# Substitutions in a minibinder against the lectin domain of beta-galactosidase 13

The target was the SUEL-type lectin domain of Arabidopsis thaliana beta-galactosidase 13.

Target sequence: DDVHLTANLKCSGTKKISAVEFASFGNPNGTCGNFTLGSCNAPVSKKVVEKYCLGKAECVIPVNKSTFEQDKKDSCPKVEKKLAVQVKCG

Starting binder sequence: NSGVERRWALVYPSPDGYAVIYYEKGEPRMRIGAKSTKALRRIFRLVRRAVRGQKRLLRLLRREVKKAAEKLEEGKEELLEEVEEEIEEDLSQ

The predicted pose of the binder on its target:
Amino acid sequence: DDVHLTANLKCSGTKKISAVEFASFGNPNGTCGNFTLGSCNAPVSKKVVEKYCLGKAECVIPVNKSTFEQDKKDSCPKVEKKLAVQVKCG
Amino acid sequence: NSGVERRWALVYPSPDGYAVIYYEKGEPRMRIGAKSTKALRRIFRLVRRAVRGQKRLLRLLRREVKKAAEKLEEGKEELLEEVEEEIEEDLSQ
């Protein structure tokens, strides 16, 4: 049960992450380029991903409740949480 | 500039199964694990929905599900038939 999962993003060459185009910890829908929010979304999702990734060539984001929900009550306790992230490199 | 580079990651941290999709050195990577055939089928279906239309990721998904299934004791033959049929359908799009 203690799998330490991370989201790893790395731009090619000398490029860096210039924008977080989508980020949701909860039940996001869709595929690459077409991600949409689901009914459950940690409100700090984008800010968290920006903290780890903006301006970086590579970022490693811990995917767990403490990182994305912090001390807040989980308003979606029966939802299997997942992270979807899309960034622009530039 | 039509060459705008984008990267994405999907992480499914379920207690009975997981999937992680990310980029390393510009290449997509995928890891899948599950404690049962039922959990692996669920993970396969979730990831397939998320990567449909992306042939490299579909081929990775097929490979990683087959690897995860090798560690399972029961029921994997029917799952692997489903995986092959559905991935071939998606690749033909």

All structures and effects on binding described here were computed, not measured.

1. The first variant carried W8F in the binder's first strand, where tryptophan lay against target C32, F35 and Q86. Predicted binding after this substitution remained comparable to that of the starting design. Phenylalanine kept only the C32 contact, while binder S14 met target E80. The larger ring's extra reach thus seemed dispensable, but trimming it brought no advantage, and W8 stayed.

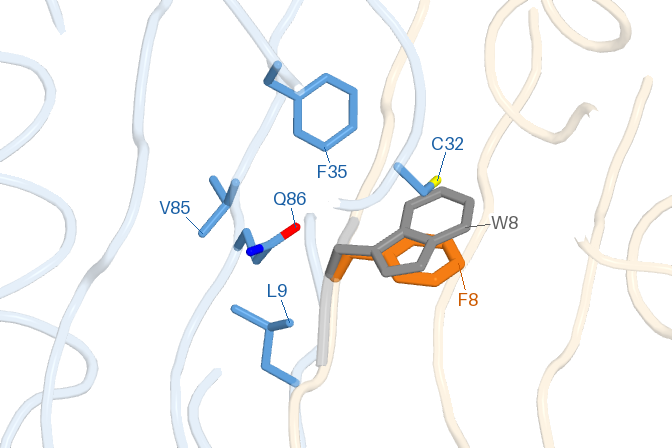
W8F, with the old side chain in gray, the new one in orange, and target L9, C32, F35, V85 and Q86 in blue. Only one of the repeated predictions is pictured each time, with dashes for its possible hydrogen bonds; the text goes by what most predictions agree on, which may be fewer bonds.

2. R42Y replaced an arginine in the binder's first helix that formed a salt bridge with target E80. The computed effect on binding was neutral. Tyrosine only grazed target E80 and K82. New contacts elsewhere, including a hydrogen bond from binder W8 to target Q86, may have offset the lost charge pair. The starting design was retained.

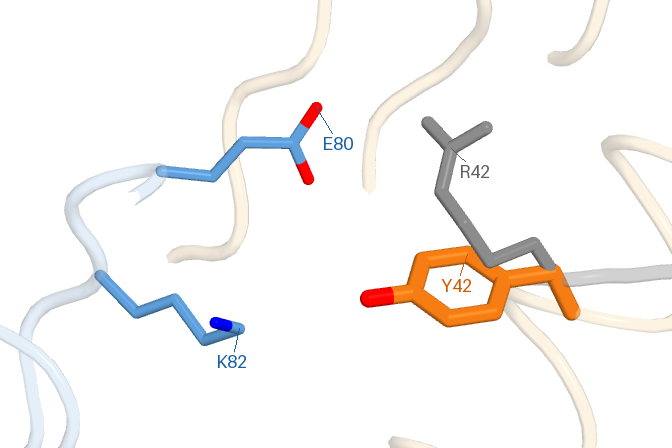
R42Y beside target E80 and K82.

3. This variant combined Y12F, V20K and T37V. In the binder, first-strand Y12 rested on target K82, second-strand V20 brushed target L5 and T6, and first-helix T37 had no lasting contact. Swapping these in was predicted to give a stronger binder, which became the best design so far. F12 still rested on K82, and V37 remained unengaged. K20 hydrogen-bonded to target N8 and the backbone of target T6, while binder Q54 gained a hydrogen bond to target T31. Lysine's length and terminal amine plausibly suited polar groups that valine could not engage, although its contribution was not isolated.

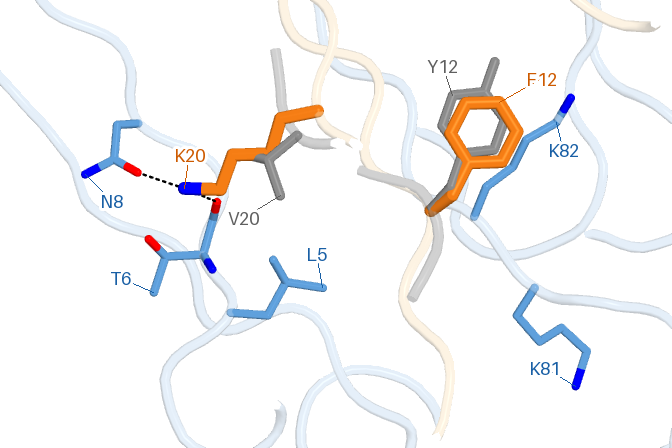
Y12F and V20K with target L5, T6, N8, K81 and K82.

4. Next came R7A, S14G and V51I. Binder R7, in the first strand, hydrogen-bonded to the backbone of target K10 and paired backbone to backbone with target V87. Neither loop residue S14 nor first-helix V51 touched the target consistently. Modelled binding improved over the best design so far, and all three substitutions were carried forward. A7 kept only the pairing with V87, G14 skimmed target D2, and I51 settled against target T31. Arginine's side chain was apparently unnecessary, and the larger isoleucine may have added packing, but the gain belonged to the set.

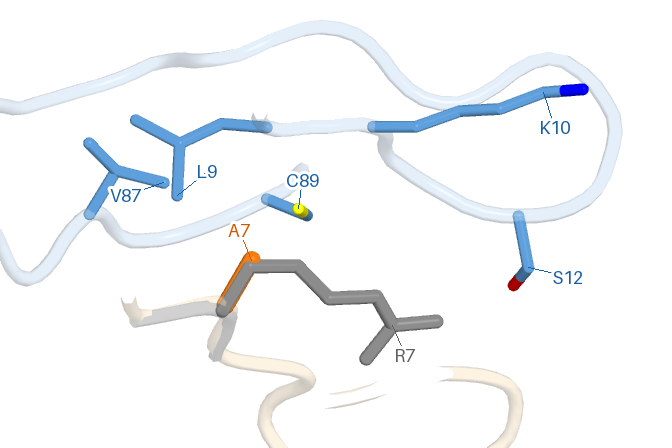
R7A with target L9, K10, S12, V87 and C89.

5. V11E altered a first-strand valine that nestled against target A7 and V63 and shared a backbone hydrogen bond with target L83. The predicted effect on binding was strongly negative, and V11 was retained. The variant could not be placed on the target with confidence, so its contacts were uncertain. A likely cause was the cost of stripping water from a charged carboxylate to fit it into a nonpolar site.

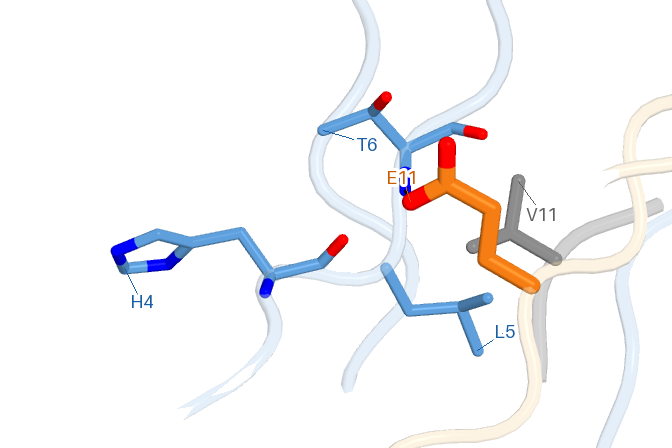
V11E, with the old binder laid onto the new pose, near target H4, L5 and T6.

6. G17Y, in the second strand, was paired with L72F, in a loop. Neither original residue had a stable contact with the target. With both swapped in, the binder was expected to bind more strongly, and it became the best design so far. Y17 lightly touched target E80, F72 stayed off the interface, and binder P13 gained contact with target L5. These modest changes did not clearly explain the gain. Tyrosine favors strands more than glycine does and may have steadied the fold, but neither substitution was tested alone.

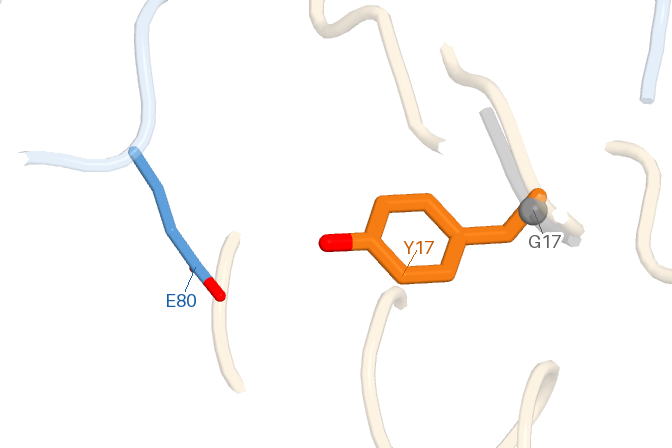
G17Y beside target E80.

7. E73S changed a binder loop residue that made no regular contact with the target. Predicted binding improved slightly, and the substitution was kept. Serine made no such contact either, so the interface offered no explanation for the small gain.

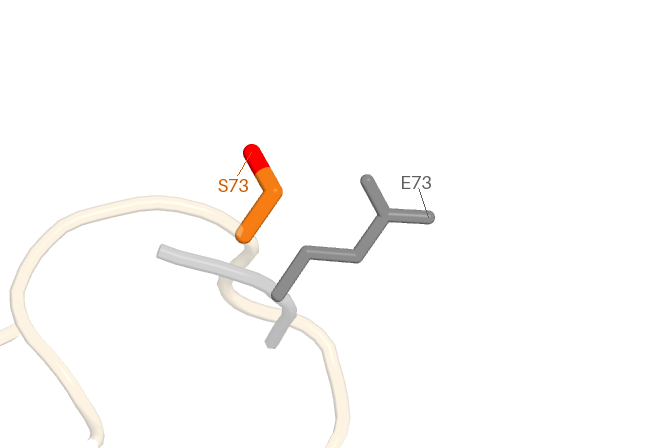
E73S, with no target residue near enough to be drawn.

8. E5V, V11F and A50S were made together. Binder E5, in the loop before the first strand, hydrogen-bonded to target S12, formed a salt bridge with target K15 and paired with the backbone of target C89. V11 sat among target L5, A7 and V63, while first-helix A50 grazed target G30, T31 and K82. The computed effect on binding was strongly negative, and none was kept. V5 preserved the backbone pairing but lost the S12 bonds and the salt bridge. F11 lay against target H4, L5, T6 and V63 but no longer A7, and binder P13 lost target V63 and K81. S50 hydrogen-bonded to target G30 and K82. The ring at position 11 may have been too bulky for its site, although the other substitutions could have shared the blame.

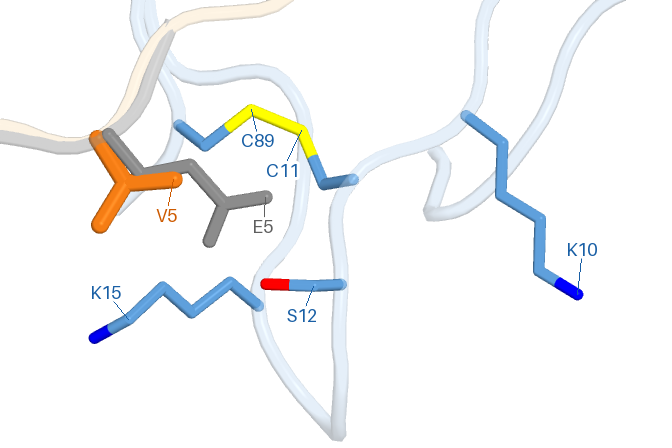
E5V with target K10, C11, S12, K15 and C89.

9. L79F replaced a leucine in the binder's third helix that had no persistent target contact. The swap was predicted to leave an about equally good binder, so L79 stayed. Phenylalanine likewise remained outside the interface, and a new contact between binder L57 and target T31 brought no evident benefit.

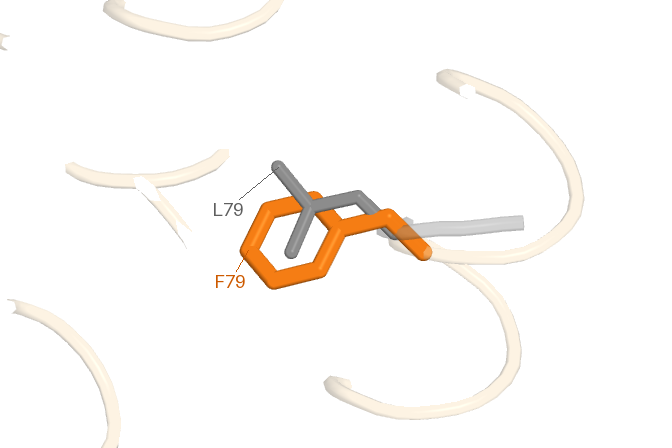
L79F, with no target residue close enough to show.

10. Y23S removed an aromatic ring from the binder's second strand, at a position that did not steadily engage the target. Modelled binding improved, and this variant became the best design so far. Serine did not engage the target either. The contacts left the result unexplained, though an indirect effect through the binder's own fold was possible.

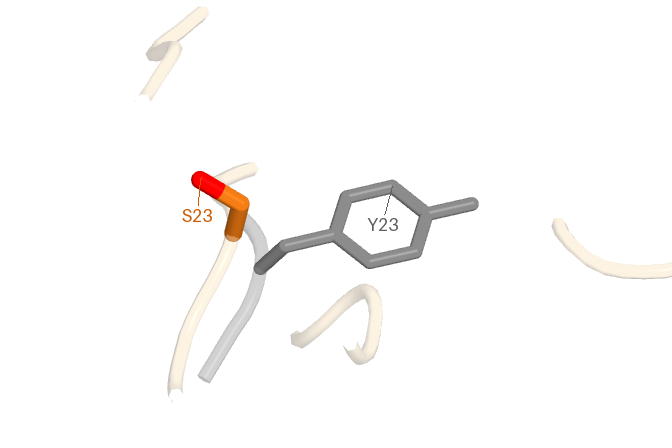
Y23S, with no target residue within drawing distance.

11. Y17K replaced the second-strand tyrosine, which by now hydrogen-bonded to target E80. The predicted effect on binding was neutral, and Y17 remained. Lysine formed a salt bridge with the same glutamate, while binder V11 and Y18 traded contacts with target L5 for target T6 and H4, respectively. Either a hydroxyl or a charged amine appeared to be an acceptable partner for E80.

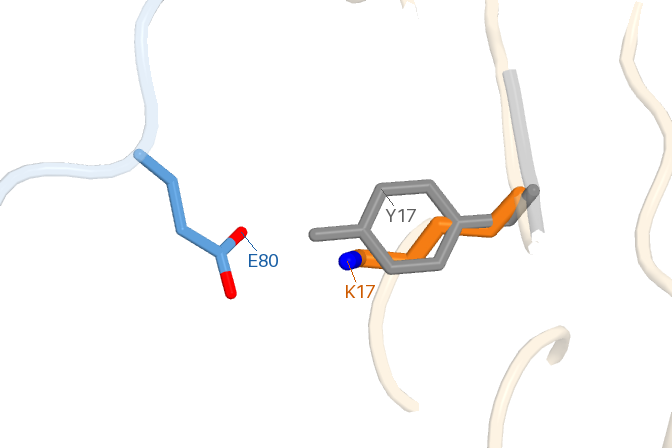
Y17K beside target E80.

12. I51T altered the first-helix isoleucine, which in the best design so far only brushed target T31. Computed binding remained comparable, and I51 was retained. Threonine touched T31 just as lightly, and binder L10 gained contact with target F35. So marginal a position probably discriminated little between these two branched side chains.

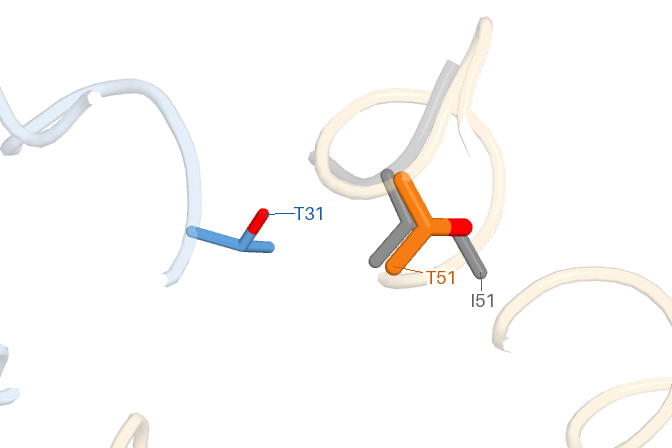
I51T beside target T31.

13. R42K exchanged the first-helix arginine, still salt-bridged to target E80, for lysine. The swap was expected to give a binder of similar strength, and R42 stayed. Lysine preserved the salt bridge. Since tyrosine had also been tolerated without it, this charge pair seemed to contribute little on balance.

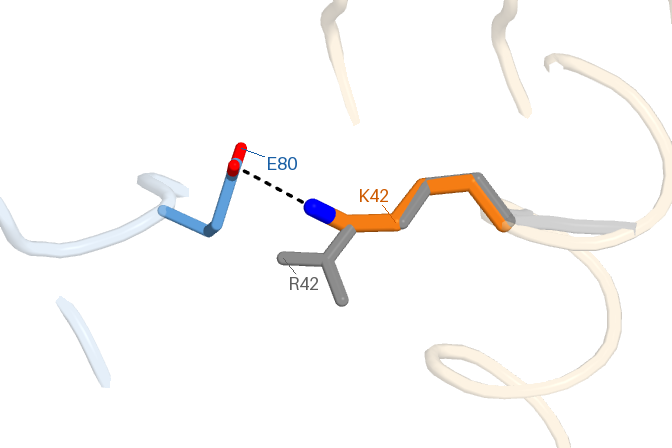
R42K beside target E80.

14. This variant combined N1G, V4E and Y18F. In the binder's opening loop, N1 had no settled contact and V4 leaned on target K88, while second-strand Y18 rested on target L5. The modelled effect on binding was neutral, and none was adopted. G1 stayed free, E4 added a salt bridge to K88, and F18 kept the L5 contact, suggesting that the hydroxyl was unnecessary. Binder R6 also came close to target K88, and repulsion between them may have offset the new attraction.

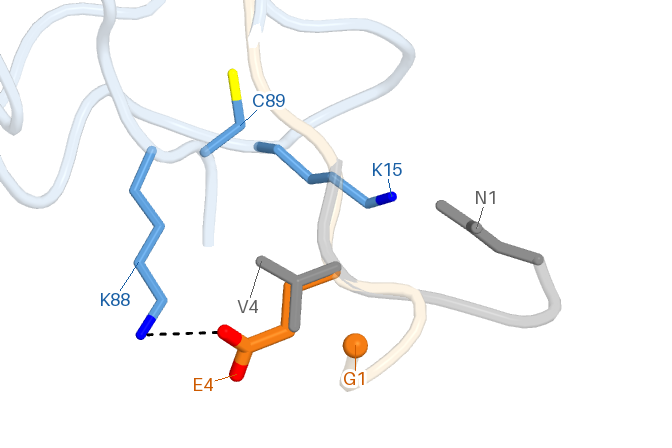
V4E and N1G with target K15, K88 and C89.

15. E5L, K20N and Q54N changed three polar binder residues. E5 engaged target C11, S12, K15 and C89, K20 lay on target L5 and hydrogen-bonded to target T6 and N8, and loop residue Q54 hydrogen-bonded to target T31. Swapping these in left predicted binding about the same, and they were not kept. Binder L5 retained only the backbone bond to C89, N20 bonded to the backbone of target H4 and T6, and N54 scarcely reached T31. New backbone hydrogen bonds from binder N1 and S2 to target S12 and K15 may have compensated. That E5 could be lost here pointed toward V11F as the main liability in variant 8, without proving it.

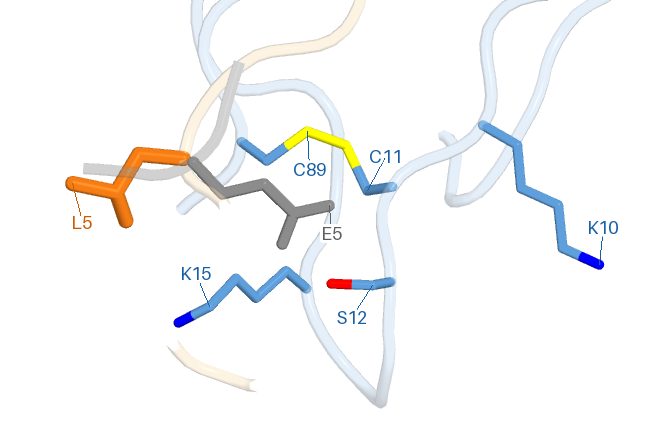
E5L with target K10, C11, S12, K15 and C89.

The best design overall was variant 10, which carried R7A, Y12F, S14G, G17Y, V20K, Y23S, T37V, V51I, L72F and E73S. It was predicted to bind far better than the starting design, and its interface was modelled with confidence.

Final binder sequence: NSGVERAWALVFPGPDYYAKIYSEKGEPRMRIGAKSVKALRRIFRLVRRAIRGQKRLLRLLRREVKKAAEKFSEGKEELLEEVEEEIEEDLSQ

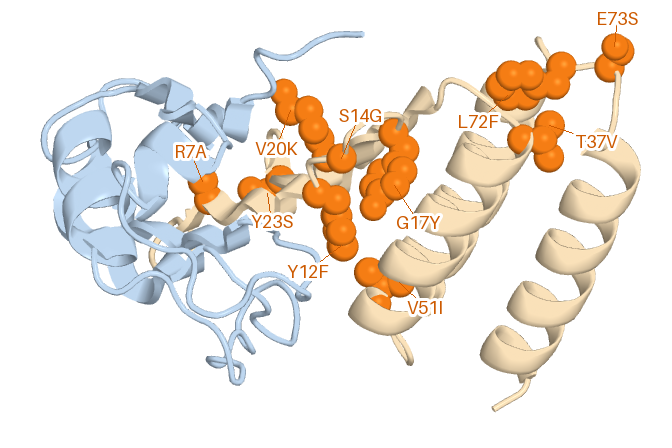
The final complex, with the target in pale blue, the binder in pale orange, and side chains that differ from the start as orange spheres.

The predictions favored a binder that paired backbone to backbone with a target strand, binder positions 5, 7, 9 and 11 meeting target C89, V87, V85 and L83. Position 11 appeared the most demanding, favoring a compact nonpolar valine against target L5, A7 and V63. Alanine sufficed at position 7, and aromatic rings served at positions 8, 12 and 18, against target C32, K82 and L5, respectively.

Around this core, the favored design had a hydrogen-bond donor at binder position 20 for target T6 and N8, and another at position 17 for target E80. Salt bridges from binder positions 4, 5 and 42 seemed optional, while serines at 23 and, slightly, at 73 helped without steady target contact. The predictions argued chiefly for avoiding a negative charge at position 11, and probably a bulky ring there as well.